Side-chain changes in a minibinder against a bacterial DNA repair methyltransferase

The starting design is a 63-residue minibinder that sets its first two helices, and the loop between them, against a bacterial methylated-DNA--protein-cysteine methyltransferase. Nothing here is measured: the structures and all effects on binding are computed.

Target sequence: MKQAEKDGDLVWATLQTAKGPVRVGWGKQGLSRIELGGSGKDSASIPDELKSLKQDLENFFSGRKTRFKVRLNLTDEPEFTRKVLLACARIPFGETRTYGDLAREVGNPRAARAVGQAMARNPIPVVIPCHRVLGSGGGLGGFGCGLDWKRFLLSLEGVSV

Starting binder sequence: MTALERTYERYFGGDVDPDDPEEVREMADVYLLDVRGKGDYDPDHPLFQRVWAEVVALARARR

Predicted starting complex, target first:
Amino acid sequence: MKQAEKDGDLVWATLQTAKGPVRVGWGKQGLSRIELGGSGKDSASIPDELKSLKQDLENFFSGRKTRFKVRLNLTDEPEFTRKVLLACARIPFGETRTYGDLAREVGNPRAARAVGQAMARNPIPVVIPCHRVLGSGGGLGGFGCGLDWKRFLLSLEGVSV
Amino acid sequence: MTALERTYERYFGGDVDPDDPEEVREMADVYLLDVRGKGDYDPDHPLFQRVWAEVVALARARR
């Protein structure tokens, strides 16, 4: 029936950060959405996995080195996008890659432009750390949530740009 | 919208130069990965050549 999980089907939790609220949407297949900024009503009850993820995100936003062990819902993404997002998810805290680096990793070395577009549509920023992907000249490139958020996230990780 | 048109819009912003073989190759590879699970076809492979022609035709029609 459904092609993708809709926002109304998700269980929501919010955490406050120094840059603003972050909303986390949890679905049947795992973590489905992260929204940097914005507003919305939290669910009255949240699963233990989402409680644990919320704690990990709070640690991350305090500047602590954090690894996220969480099931990601990417089942509705096209195969190229899914491969790019999973490669992005493997970039360690405090490290960066270029769009070309990811293109090579997913076996399409000429596809840096398409990688950038896949990153712009990342439904799960932070946990899939698209802020860690930079242009080949060291510039910020793009970021779906705005460059102010990208600079903030990199600063938490001790990365100068 | 066809799967090819979706690739064109999603990953290339409707902006592939049909006379630039690098851009055509990039789009063909991404499209084939999405629809066939493999995106590193030999340029001489008949399927790749057919997709190449379709990419060129689409890009020319959309200029």

The site has two main parts, target residues E77 to K83 and an arginine-rich stretch from V106 to R121. From the binder's first helix, R10 lies against target P78 and R121, Y11 touches target F80 and A114 and hydrogen-bonds to T81, and F12 rests on target R113. That arginine also meets the binder's loop residue D15 and forms a salt bridge with binder E23. Further along the second helix, E26 sits by target R110, A111 and A114, V30 and L33 lie over target F80, and D34 hydrogen-bonds to the backbone of target E79 and F80.

The first step is D34→H, in the binder's second helix, and predicted affinity decreases. Aspartate meets the backbone of target E79 and F80 where a helix begins, and a small hydrogen-bond acceptor suits the exposed amides found at such places. Histidine probably cannot match that geometry, though the variant has no reliable pose to inspect.

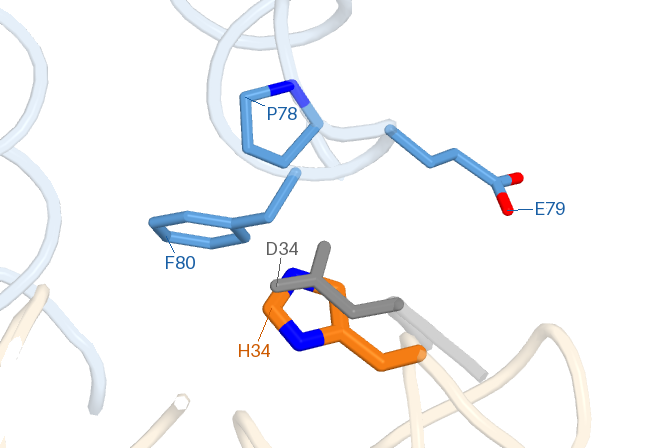
Binder D34→H beside target P78, E79 and F80, with the old side chain in gray, the new one in orange and target residues in blue. The close-ups each come from a single predicted structure, whose polar contacts are dashed; the text follows the consensus of the predictions, so the two can differ.

Next, F12→E in the first helix is computed to be strongly unfavorable. Phenylalanine lies against target R113 and makes a backbone hydrogen bond with it, whereas the glutamate variant cannot be placed with confidence. An acid beside an arginine sounds attractive, but binder E23 already supplies that pairing, and the flat ring seems to matter more here.

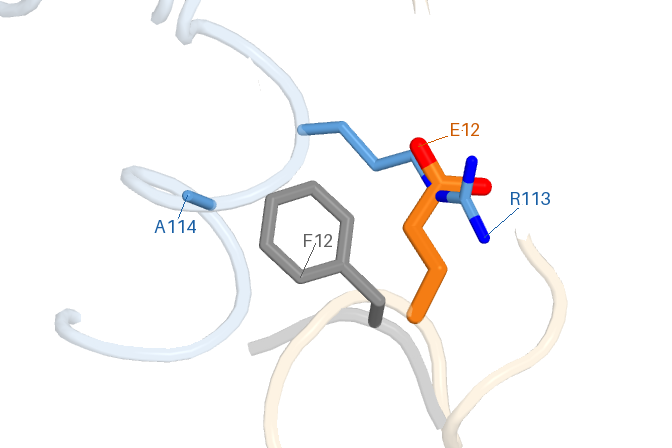
Binder F12→E near target R113 and A114, with the variant laid onto the earlier pose.

With Y11→I and E22→R together, predicted affinity decreases. Isoleucine lacks both the ring that binder Y11 sets against target F80 and A114 and a hydroxyl to offer T81. Binder E22, in the second helix, has no consistent target contact, so the lost tyrosine is the likelier cause, but the new pose is uncertain and the two effects cannot be separated.

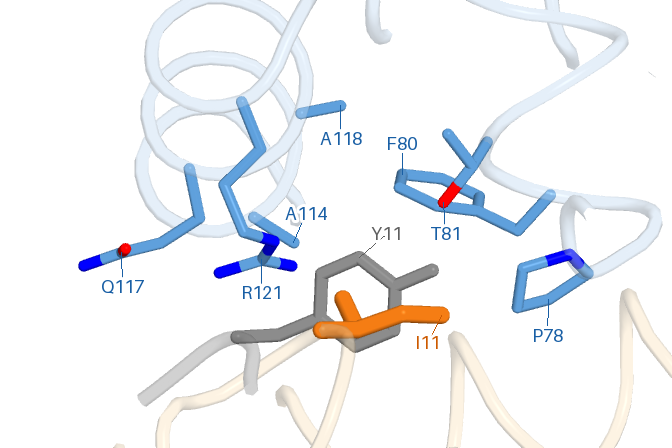
Binder Y11→I among target F80, T81, A114 and their neighbors.

The pair R10→Y and D34→N leaves predicted affinity about the same. Tyrosine removes a positive charge from beside target R121, lies against that residue and adds a backbone hydrogen bond with it, but the contact with P78 goes. Asparagine preserves the bonds to the backbone of target E79 and F80. Gains and losses may cancel, and the starting design stays in place.

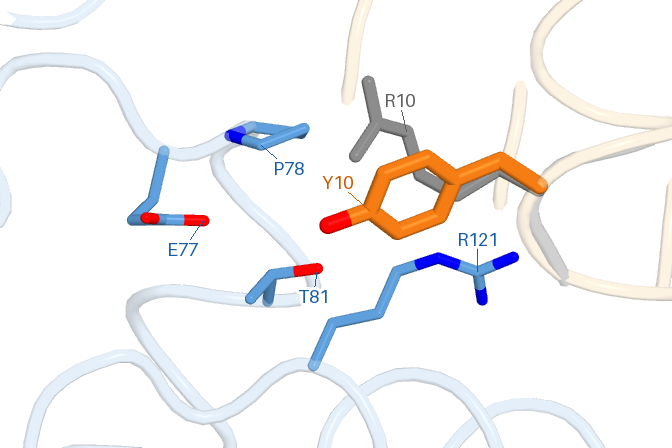
Binder R10→Y with target E77, P78, T81 and R121.

L33→D, in the second helix, brings a large increase in predicted affinity. Leucine lies against target E79, F80 and K83. Aspartate still touches F80, and now forms a salt bridge with K83 and a hydrogen bond to N108, linking both parts of the site. Elsewhere, binder V30 gains contact with target A114, and binder G37 makes a backbone hydrogen bond with K83. This spot apparently offers polar partners that leucine cannot use. The D33 variant becomes the best design so far.

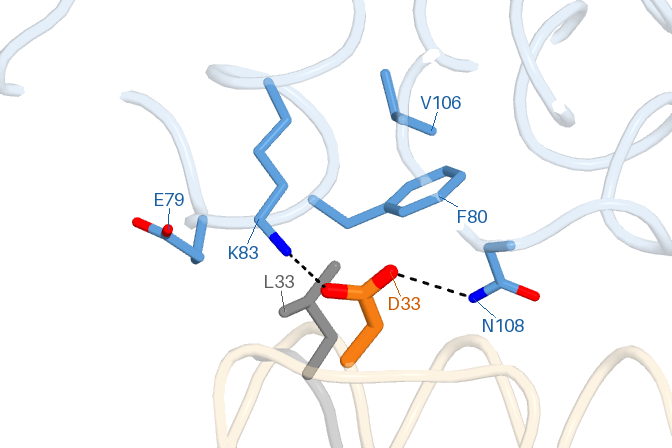
Binder L33→D with target E79, F80, K83, V106 and N108.

On that background, Y11→F with E26→Y is computed to be very unfavorable. The first substitution removes the hydroxyl from a residue that hydrogen-bonds to target T81. The second puts a bulky ring where glutamate fits against target R110, A111 and R113 and bonds to the backbone of R113 and A114. No dependable pose emerges, and either loss could be responsible.

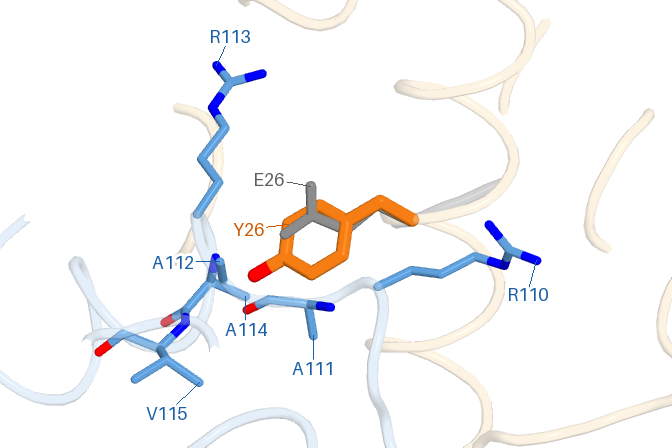
Binder E26→Y along target R110 to V115, with the variant superimposed on the earlier pose.

Predicted affinity also falls sharply with E9→K and D29→E. Binder E9, in the first helix, only grazes target R121, while D29, in the second, has a backbone hydrogen bond with target N108. Lysine may be repelled by the arginine, and the longer glutamate may fit poorly, but these modest contacts do not explain so large a drop, and the variant's placement is unresolved.

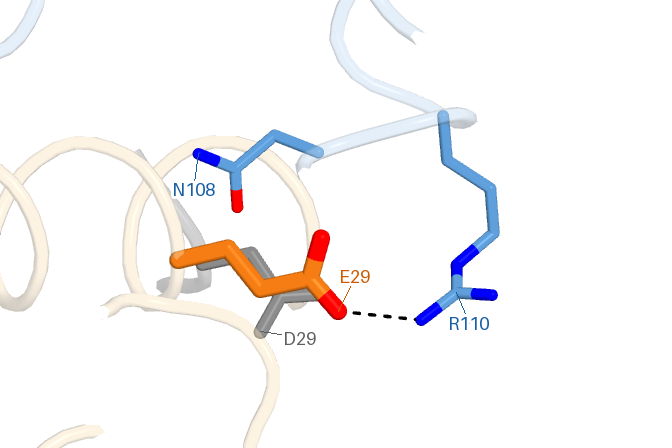
Binder D29→E beside target N108 and R110.

R10→Y and D34→N now return, with D33 present, and predicted affinity increases. This time Y10 keeps contact with target P78 as well as R121, and makes its backbone hydrogen bond with the latter. N34 holds the backbone of target E79 and F80. Relieving the repulsion between two arginines without giving up P78 is a plausible reason, although neither substitution is tested alone. A neutral pair can thus become useful after a change elsewhere. The best design so far now carries Y10, D33 and N34.

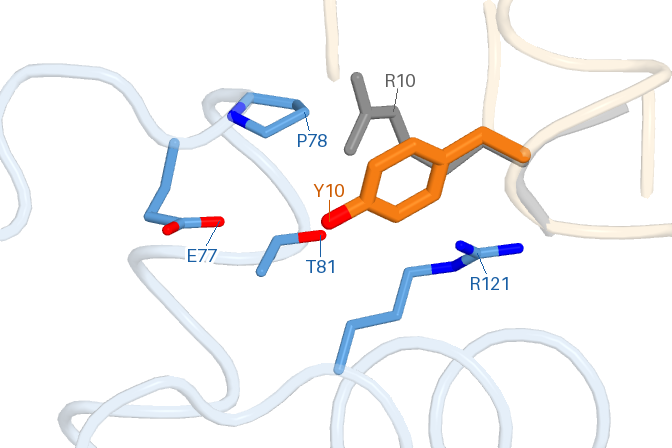
Binder R10→Y in the D33 background, with target E77, P78, T81 and R121.

Combining F12→D with R25→W greatly decreases predicted affinity. Binder R25, in the second helix, touches target R110 despite their like charges, so replacing it might seem helpful. But aspartate at position 12 removes the ring from target R113, much as glutamate did. That loss may be enough by itself; with no trustworthy pose, the tryptophan's part remains unknown.

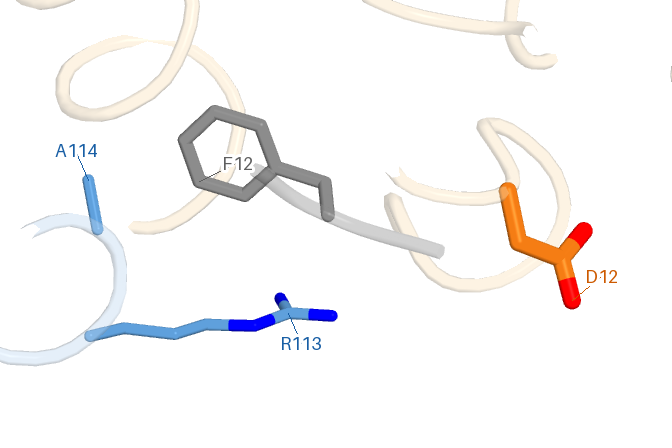
Binder F12→D by target R113 and A114, with the variant overlaid on the earlier pose.

The single substitution E26→D is computed to be strongly unfavorable. Glutamate reaches the backbone of target R113 and A114, near the start of a helix, while lying along R110, A111 and R113. Aspartate, one methylene shorter, only brushes R110. A new salt bridge between binder D40 and target R110 does not make up the difference. Since the charge is unchanged, reach appears to be what counts.

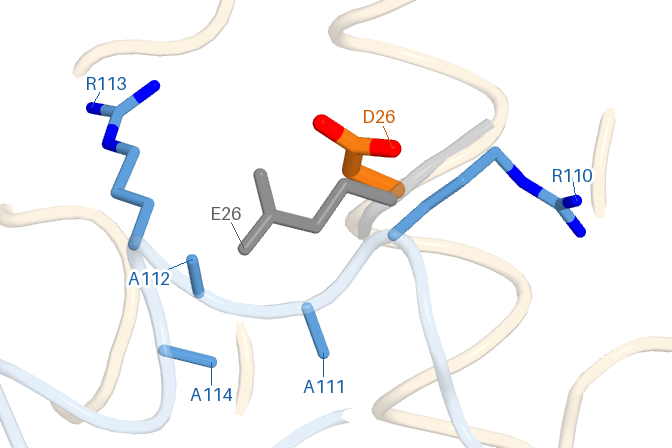
Binder E26→D against target R110 to A114.

For Y10→W with D33→V, the result is a large decrease in predicted affinity. Tryptophan retains the tyrosine's contacts and adds one with target M1. Valine touches target E79, F80 and K83 but gives up the salt bridge and the hydrogen bond to N108. Binder R25, E26 and D29 also lose contacts with target R110, R113 and N108, respectively. The pattern suggests a loosened second helix, though the tryptophan could contribute.

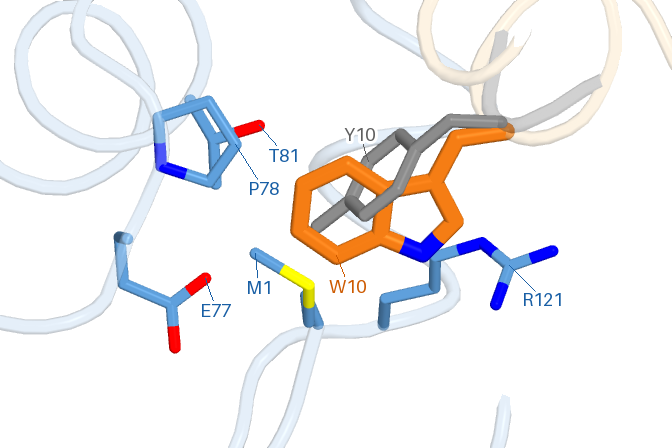
Binder Y10→W with target M1, E77, P78, T81 and R121.

Y10→F alone lowers predicted affinity steeply. Phenylalanine still lies against target R121, but the P78 contact and the backbone hydrogen bond with R121 are gone. The hydroxyl is the only chemical difference, so it may help seat the ring between the two target residues. An aromatic ring by itself does not seem sufficient.

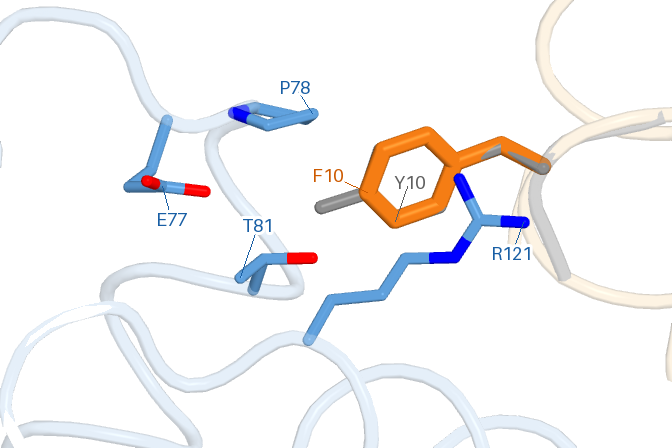
Binder Y10→F near target E77, P78, T81 and R121.

In the loop after the binder's second helix, D40→N is computed to be unfavorable. Asparagine keeps the contact with target P109 and even adds a hydrogen bond to R110, so the contacts do not account for the result. One possibility is that a negative charge helps at longer range near this basic surface.

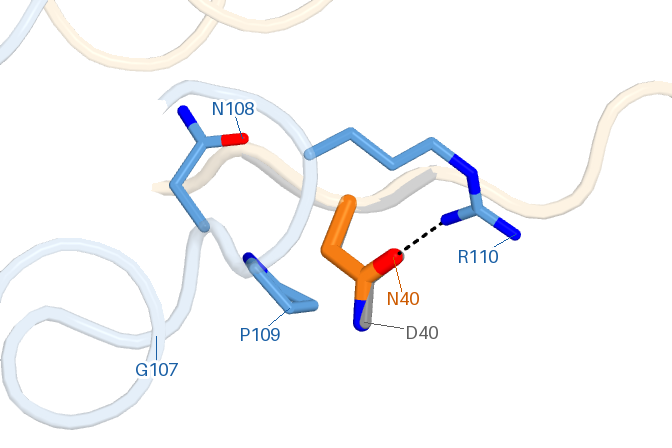
Binder D40→N beside target G107, N108, P109 and R110.

Y11→E together with D15→Y causes a large decrease in predicted affinity. Glutamate puts a charge where the tyrosine ring meets the nonpolar target residues F80 and A114. The loop substitution replaces a small acid that has a backbone hydrogen bond with target R113. Both could be costly, and the modelled complex is too uncertain to distinguish them.

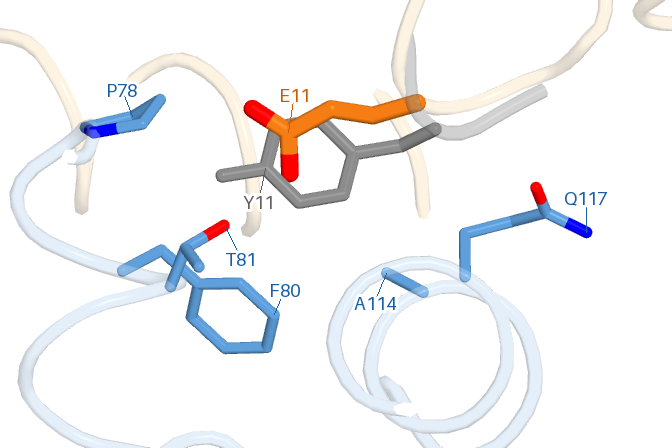
Binder Y11→E near target F80, T81 and A114, with the variant laid onto the earlier pose.

F12→E comes back, paired with D40→H, and is computed to be very unfavorable. The binder loses its ring against target R113 and its acid beside target P109, and it settles into no clear pose. The outcome agrees with the earlier single substitutions at both positions, without showing how much the histidine costs.

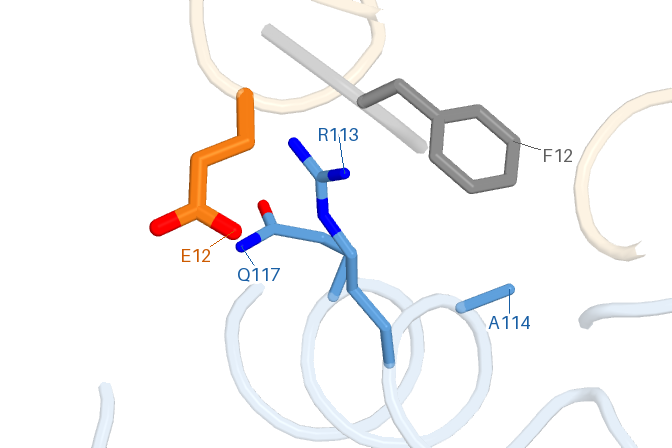
Binder F12→E with target R113, A114 and Q117, the variant superimposed on the earlier pose.

With D33→M, predicted affinity decreases. Methionine lies against target E79, F80 and K83, as leucine and valine do, and cannot make aspartate's polar bonds to K83 and N108. Binder V30 also loses target A114. As a single change, this supports the idea that position 33 gains more from polar pairing than from nonpolar surface.

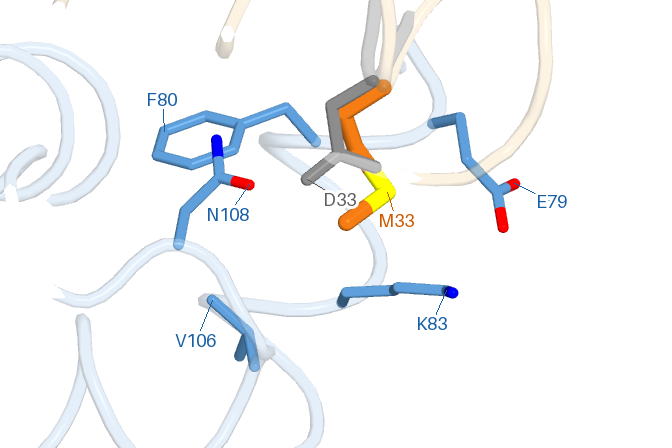
Binder D33→M among target E79, F80, K83, V106 and N108.

Predicted affinity drops a long way with F12→W and N34→I. Tryptophan stays against target R113, but the backbone hydrogen bonds linking that arginine to binder positions 12 and 15 disappear. Isoleucine touches target F80 without bonding to the backbone there, and binder V30 loses target A114. Hydrogen bonds go in both parts of the site, so neither substitution can take all the blame.

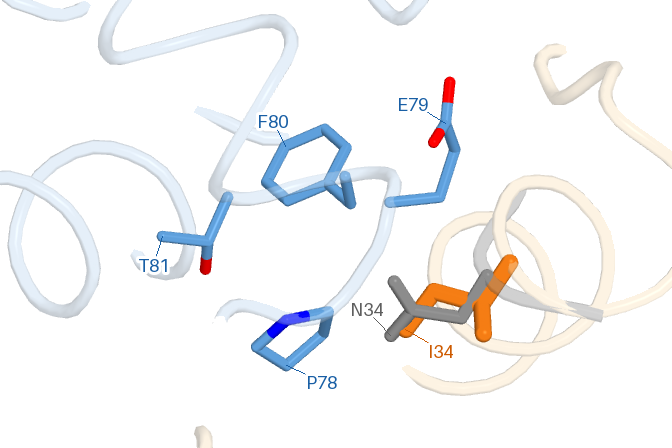
Binder N34→I by target P78, E79, F80 and T81.

N34→K with G37→Y is computed to be strongly unfavorable. Lysine's side chain cannot accept hydrogen bonds from the backbone of target E79 and F80. Tyrosine may crowd or reshape the binder loop where glycine makes a backbone hydrogen bond with target K83. Both explanations are tentative, since the variant cannot be reliably positioned.

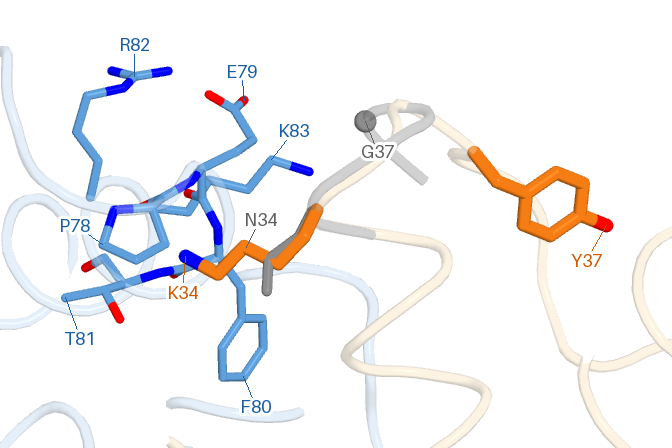
Binder N34→K and G37→Y along target P78 to K83, with the variant overlaid on the earlier pose.

The best design overall carries R10→Y, L33→D and D34→N. Its predicted affinity is far higher than that of the starting design, and its interface is modelled with confidence.

Final binder sequence: MTALERTYEYYFGGDVDPDDPEEVREMADVYLDNVRGKGDYDPDHPLFQRVWAEVVALARARR

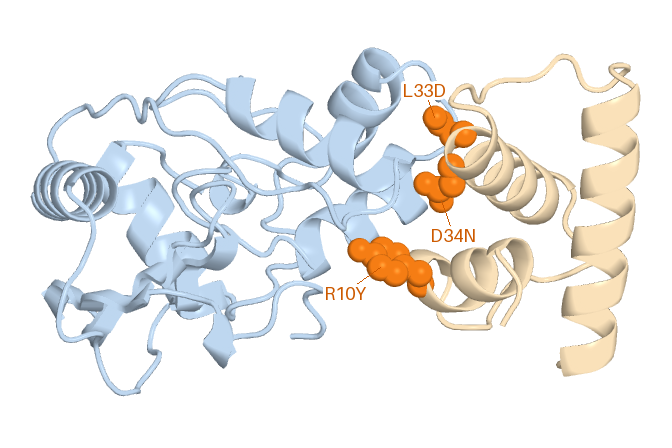
The final complex, with the target in pale blue, the binder in pale orange and the substituted side chains Y10, D33 and N34 as orange spheres.

Against this target, the predictions favor aromatic residues on the binder's first helix: tyrosine at 10 against target P78 and R121, tyrosine at 11 against F80 and A114 with hydrogen bonds to T81, and phenylalanine at 12 on R113. On the second helix they favor polar groups of a particular length: glutamate at 26 to reach the backbone of target R113 and A114, aspartate at 33 to join K83 and N108, and a small acceptor, asparagine or aspartate, at 34 for the backbone of E79 and F80. Aspartate is also preferred at binder position 40. Binder D15, E23, V30 and G37 make supporting contacts, though none is tested alone.

The predictions argue against replacing the ring at 12 with an acid, removing the hydroxyl at 10, shortening the side chain at 26 and making 33 nonpolar. Larger or nonpolar residues at 34 and replacements for Y11 also fare poorly, mostly in paired changes. Although the site is rich in positive charge, acids appear to help only in particular places, and the clearest predicted gain comes from one that reaches two specific partners.